The starting design was an 89-residue minibinder that laid three β-strands against a largely helical patch of a Metanogen output domain-containing protein from Desulfoluna. All structures and binding effects described here were computed estimates that would need experimental confirmation.

Target sequence: MESNDPSAWINTILSELSTSKSSDAAAAVENCGRACLKSSEGFEAIRALRASVAHKDDMDLLFDTYKAELYDNRPSLYKKEGAIYLEYADCACGMVTSGKVTHPFLCNCTIGYTRQIFETLFGRPVKVTLLKSILNGDNICLQEITVT

Starting design: MARVESRREYTEEELRIVRELLRFLEEYARNPRVTLERVRRFLRRLEREYGGRVKYAELYERDGKAVFKVFLEKPDGVVRFFKLVADAR

Modelled complex:
């Protein structure tokens, strides 16, 4: 008996969701990204870092501390003209890096994942905009984050 | 040789914690066979010894260095951050 390939099922559901005119389909995929972050060790690390910072209303302090202590000052996370930018040279998701899940609607998961990182760090909502995406044919993924 | 890389200032009690962490990191850097369970046992001993709770910890190697990060909640509820680095080679 041949086992079913879950990637075909996943690509199909992403394709079906992508034809929706409602913003609910994108939001559902974003919530998958939030859940992925919340299940990770990174979520605990961000919460611990926020607990260790006394001035929780100082967004620049929170960002600078996060970048220095958890992100190890890597240049792929930076501030420019009042916004935060996050670059990925490769998609971090194993489904994408294995070549099995290819549909660009999955990028909404990445948006949700990033939103959860910074909302946890800042303790308030953020806006995440995907400026470039490997699944859409760009050479990197680039996200812009602004505190709302 | 292991050293502190945190930007934080430490009390005398916290410097004792730093010395314990540095000692463990030097052992890890010399012997990468140190298991995840051994790390957990060390952290639980540290918790008991100083009356705190480890909120988060990670230990990894990057660019020939071993890096140990610990967030420790002290009995008064204050969370302290420790980052220690040792040459692995």
């Amino acid at each position: 008996m041949e086992s079913n390939d879950p990637s075909a099922w996943i690509n199909t559901i992403l394709s079906e969701l992508s034809t929706s005119k409602s913003s609910d389909a994108a939001a559902a995929v974003e919530n998958c990204g939030r859940a992925c972050l919340k299940s990770s060790e990174g979520f605990e690390a961000i919460r611990a870092l926020r607990a260790s910072v006394a001035h929780k209303d100082d967004m620049d302090l929170l960002f600078d501390t996060y970048k220095a202590e958890l992100y190890d000052n890597r240049p792929s996370l930076y501030k420019k003209e009042g916004a935060i930018y996050l670059e990925y040279a490769d998609c971090a998701c194993g489904m994408v890096t294995s070549g099995k899940v290819t549909h660009p609607f999955l990028c909404n998961c990445t948006i949700g994942y990033t939103r959860q990182i910074f909302e946890t760090l800042f303790g308030r909502p953020v806006k995440v905009t995907l400026l470039k995406s490997i699944l859409n044919g760009d050479n990197i993924c680039l996200q812009e984050i602004t505190v709302t | 040789m292991a050293r502190v890389e945190s930007r934080r200032e430490y009390t005398e009690e916290e410097l004792r914690i730093v010395r314990e962490l540095l000692r463990f990191l030097e052992e890890y850097a010399r012997n990468p066979r140190v298991t995840l369970e051994r790390v957990r046992r060390f952290l639980r001993r540290l918790e008991r010894e100083y009356g705190g709770r480890v909120k988060y910890a990670e230990l990894y190697e990057r660019d020939g260095k071993a890096v140990f990060k610990v967030f420790l909640e002290k009995p008064d509820g204050v969370v302290r951050f420790f980052k220690l680095v040792a040459d692995a080679r």

The binder's Y56, F71 and V79 covered target side chains between E41 and S52, with F71 also reaching L70, and its F81 lay against target E69. Binder residues Y60, R62, K69 and K83 gathered around target D72, while R8 reached from a loop to target S52 and E69.

The first variant carried K55L, in the binder's first strand, where lysine had only grazed target A48. The model expected binding to rise sharply, and this became the best design so far. Leucine also just brushed A48. A nonpolar side chain may suit that neighbour, but the contacts did not explain so large a gain.

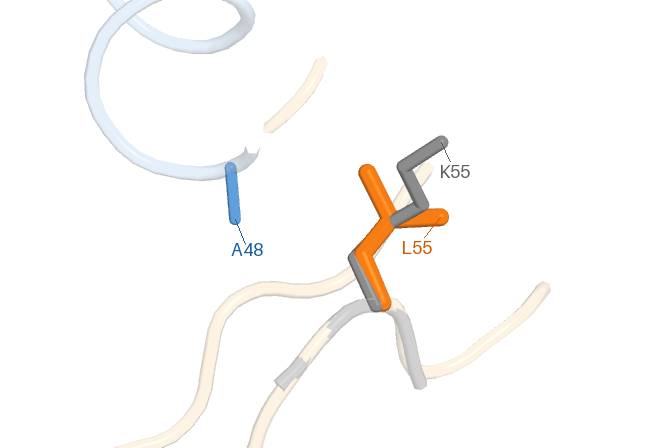
K55L beside target A48, with the old side chain in gray, the new one in orange and target residues in blue. Only one of the repeated predictions is pictured each time, with dashes for its possible hydrogen bonds; the description keeps to bonds found in a majority of the models.

K69Y replaced a second-strand lysine that formed a salt bridge with target D72 and a hydrogen bond to the backbone of target E69. Modelled with the target, the variant seemed a much weaker binder. It had no reliable placement, probably because a neutral ring could not reproduce the ammonium group's two interactions.

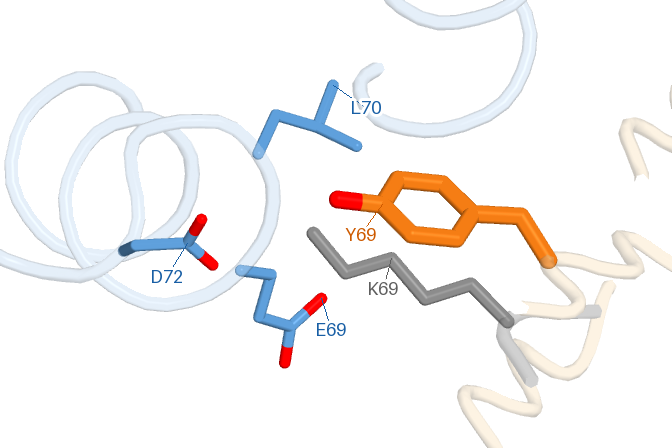
K69Y with target E69, L70 and D72.

Through L25A the binder was modified in its first helix, at a leucine with no lasting target contact, and its predicted affinity fell. Alanine made no contact either, but binder R8 lost its bonds to target S52 and E69. The leucine may have supported the fold that positioned this loop.

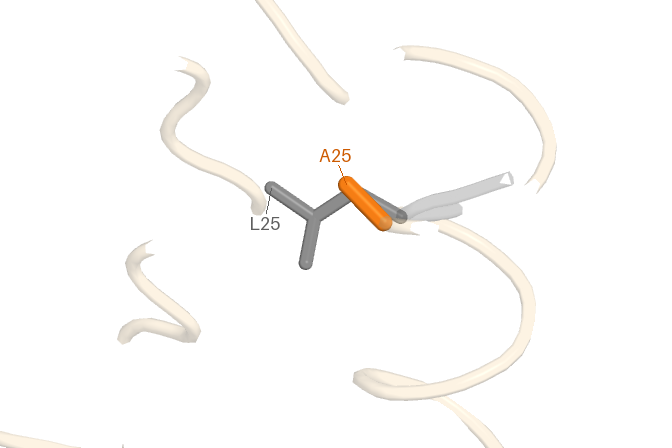
L25A, with no target residue near enough to draw.

K69H returned to the lysine linking target D72 and the E69 backbone. Its computed effect was to weaken binding greatly, leaving the binder's position uncertain. Histidine is shorter and mostly uncharged, so, like tyrosine, it was presumably a poor partner for the aspartate.

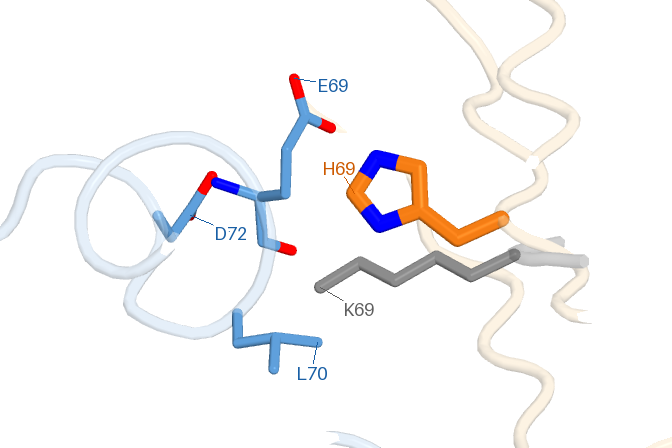
K69H with target E69, L70 and D72.

Next came K69Q, V79L and F81R together. Besides the lysine bound to target D72 and E69, these replaced two third-strand residues, the valine against target A51 and S52 and the phenylalanine against E69. Relative to the best design so far, predicted affinity was greatly lowered, and no dependable complex emerged. Losing the lysine's charge could have sufficed, but the three effects were inseparable.

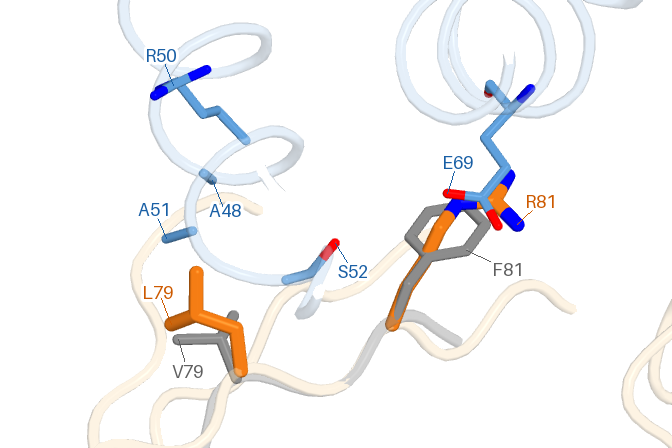
V79L and F81R, laid onto the earlier design's pose, with target A48, R50, A51, S52 and E69.

For L55Q, which exchanged the leucine at the edge of target A48, the model expected binding to fall steeply. Glutamine actually packed more closely against A48, so closer contact was evidently not enough. Its amide may have been partly shielded from water without gaining a bonding partner.

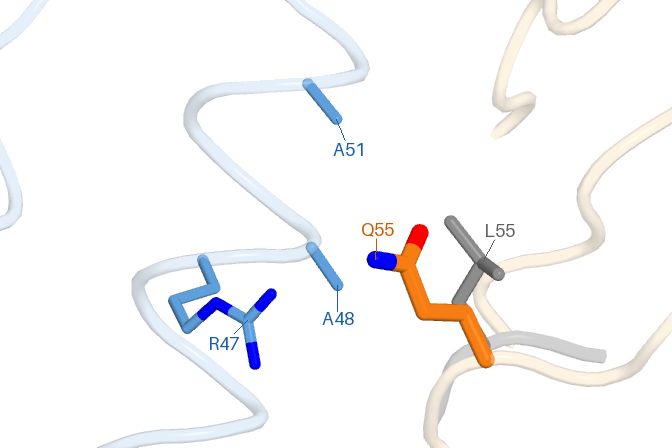
L55Q with target R47, A48 and A51.

F71L altered the second-strand ring that rested on target A48, L49, S52 and L70. In the model, this variant appeared to bind far more weakly, and it found no convincing position. Leucine kept the nonpolar character but probably lacked the breadth to span these residues.

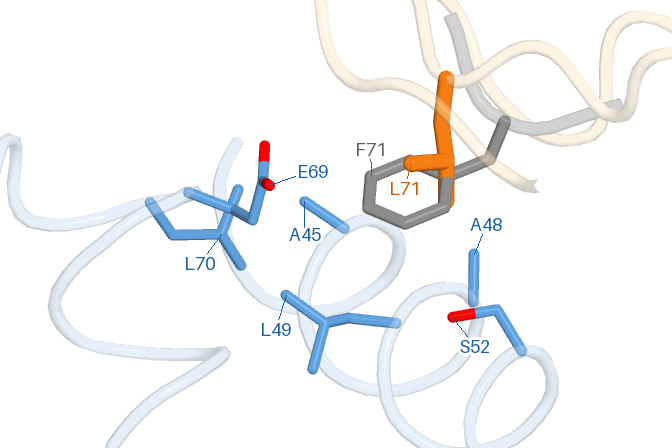
F71L with target A45, A48, L49, S52, E69 and L70.

With F71K, the same ring on target A48, L49, S52 and L70 gave way to lysine, and computed affinity dropped sharply. The complex was again poorly defined. A flexible, charged chain was likely an unsuitable cover for this mostly nonpolar surface.

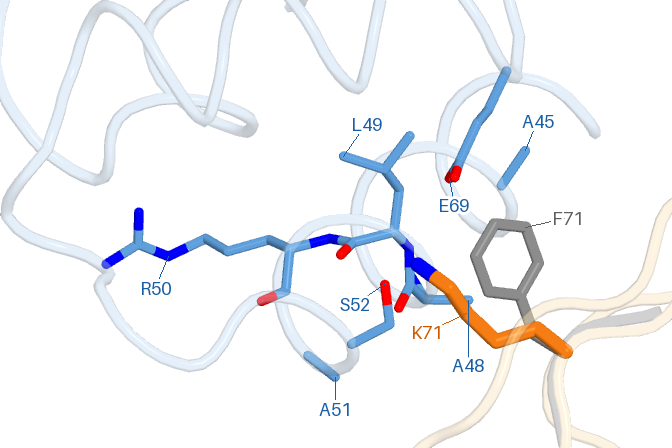
F71K, laid onto the earlier design's pose, with target A45, A48, L49, R50, A51, S52 and E69.

K83N changed a third-strand lysine that paired with target D72. Its predicted effect was a large weakening of binding. The short, neutral asparagine lost the salt bridge and merely skimmed target E69, suggesting that binder K69 and R62 could not make up for the missing charge.

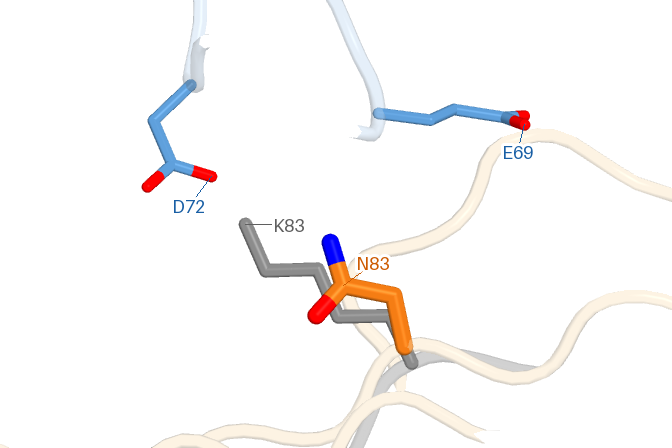
K83N with target E69 and D72.

L55R offered another replacement for the leucine grazing target A48. Predicted affinity was neither clearly raised nor lowered, and leucine was retained. Arginine packed on A48 and formed a salt bridge with target E44, but it approached the like-charged target R47, and binder Y56 lost its packing on E44. These gains and costs may have cancelled. Since lysine had fared much worse here, charge alone could not explain this position's preferences.

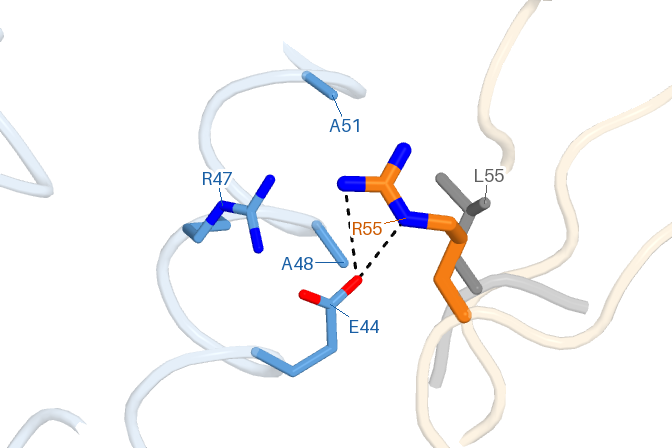
L55R with target E44, R47, A48 and A51.

For R7M, at a loop arginine that lightly touched target D64 and A68, the model expected binding to hold, and the substitution was not kept. Methionine made no persistent contact, so the arginine's glancing ones had probably contributed little.

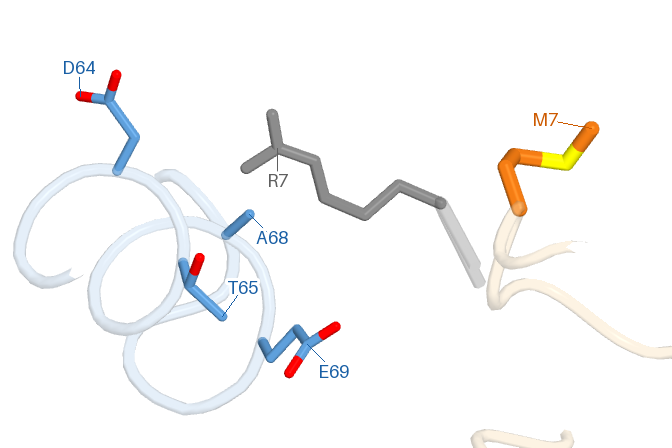
R7M with target D64, T65, A68 and E69.

Y56T replaced the first-strand tyrosine lying across target E41, E44 and A45. The modelled variant seemed a far weaker binder, with no trustworthy binding arrangement. Threonine suits β-strands but was presumably too small to cover this stretch of target helix.

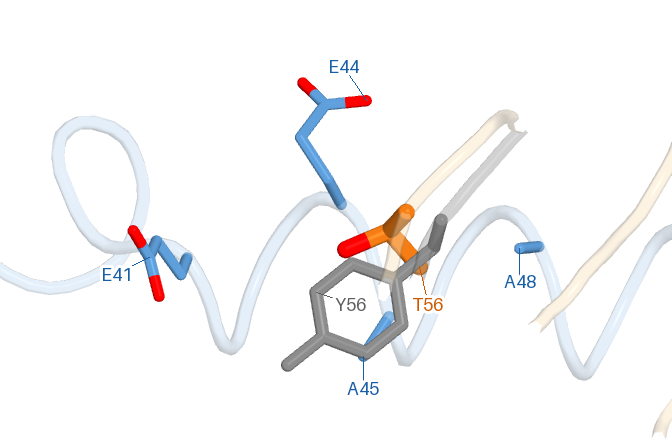
Y56T with target E41, E44, A45 and A48.

L55K, Y56R and F71Y together modified the leucine beside target A48, the tyrosine on target E41, E44 and A45, and the phenylalanine on target A48, L49, S52 and L70. Predicted affinity fell greatly, and the binder could not be placed reliably. L55K undid the earlier gain and Y56R removed a ring, both plausible costs, but no single substitution could be blamed.

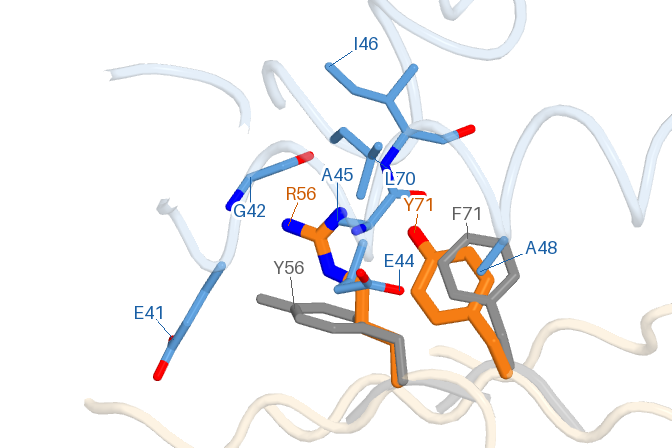
F71Y and Y56R, laid onto the earlier design's pose, with target E41, G42, E44, A45, I46, A48 and L70.

Another variant combined L15R in the first helix and V78R in the third strand, neither at a site of steady target contact, with F71Y at the ring on target A48, L49, S52 and L70. Their computed effect was to strengthen binding, and all three joined L55 in the best design so far. Tyrosine preserved the packing and added a hydrogen bond to target E69, while the arginines made no lasting contact. That bond was a plausible contributor, although the arginines might have helped by adding positive charge toward an acidic site, and none of the three was tested alone.

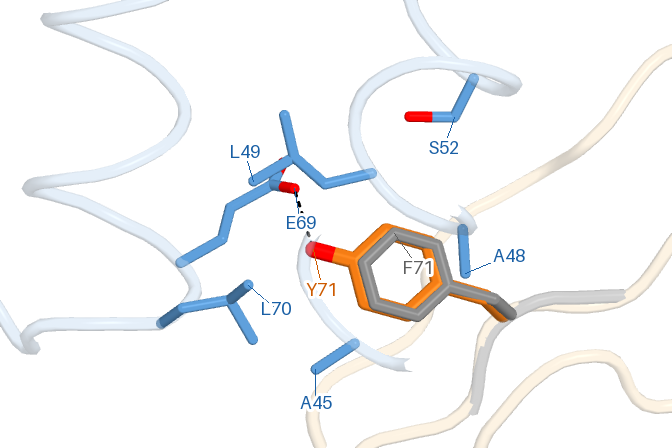
F71Y with target A45, A48, L49, S52, E69 and L70.

E61R reversed the charge of a first-strand residue that had no regular contact with the target. Predicted affinity stayed about level, and the glutamate was kept. The new arginine did not engage the target either, and neighbouring binder R62 lost its salt bridge to target D72. That bridge may have been less important than those made by the lysines.

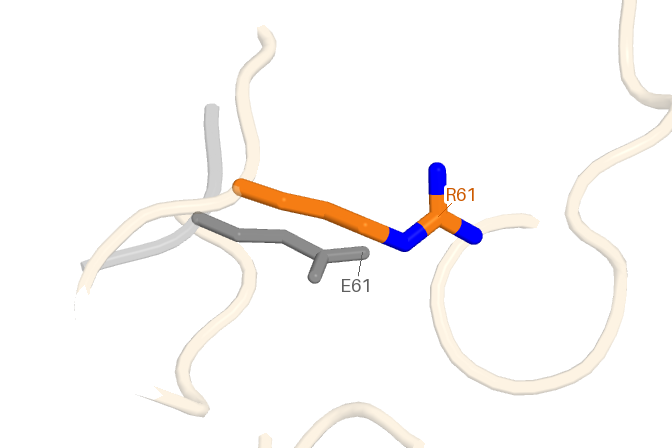
E61R, with no target residue close enough to draw.

R8M, R62A and F81E replaced the loop arginine bonded to target S52 and E69, the arginine paired with target D72, and the phenylalanine against E69. The model expected binding to fall sharply and gave no credible placement. Removing two positive charges and setting a carboxylate near E69 probably worked against this acidic surface, though each substitution's share remained unknown.

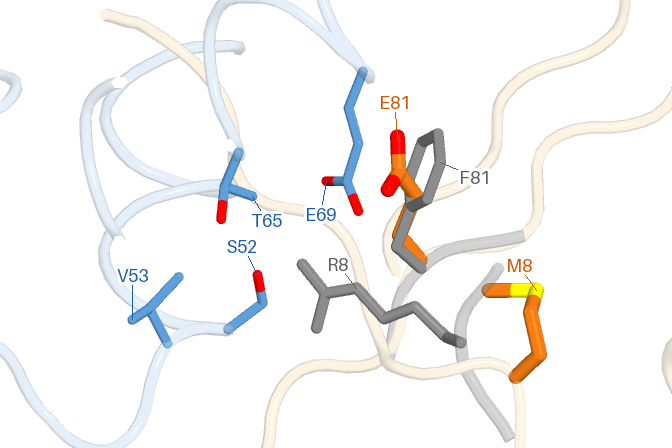
R8M and F81E, laid onto the earlier design's pose, with target S52, V53, T65 and E69.

The best design overall carried L15R, K55L, F71Y and V78R. It was predicted to bind far better than the starting design, through a confidently modelled interface in which binder L55 now packed against target A48.

Final design: MARVESRREYTEEERRIVRELLRFLEEYARNPRVTLERVRRFLRRLEREYGGRVLYAELYERDGKAVFKVYLEKPDGRVRFFKLVADAR

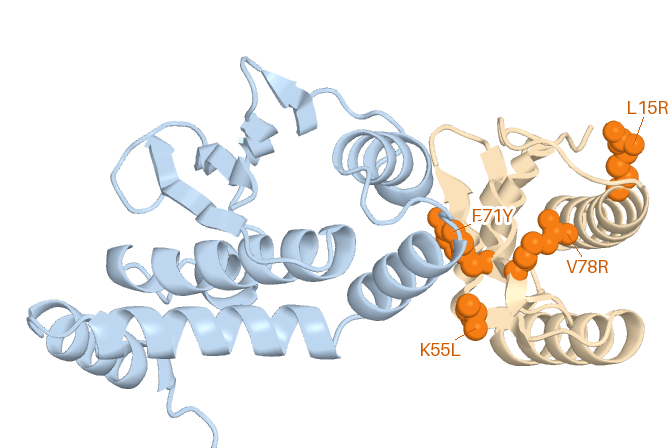
The whole final complex, with the target in pale blue, the binder in pale orange and side chains that differ from the start as orange spheres.

The predictions favored two broad aromatic side chains on this target's helical surface: tyrosine at binder position 56, over target E41, E44 and A45, and phenylalanine or tyrosine at 71, over target A48, L49, S52 and L70. Beside them, binder position 55 did best with leucine or arginine. The acidic patch at target E69 and D72 favored long, positively charged partners, most clearly the lysines at binder positions 69 and 83. Binder R8, Y60, R62, V79 and F81 completed the interface, though their individual worth was not established.

The predictions argued against giving up either aromatic ring, neutralizing either lysine, placing glutamine or lysine at binder position 55, or trimming binder L25, which appeared to support the interface without touching the target.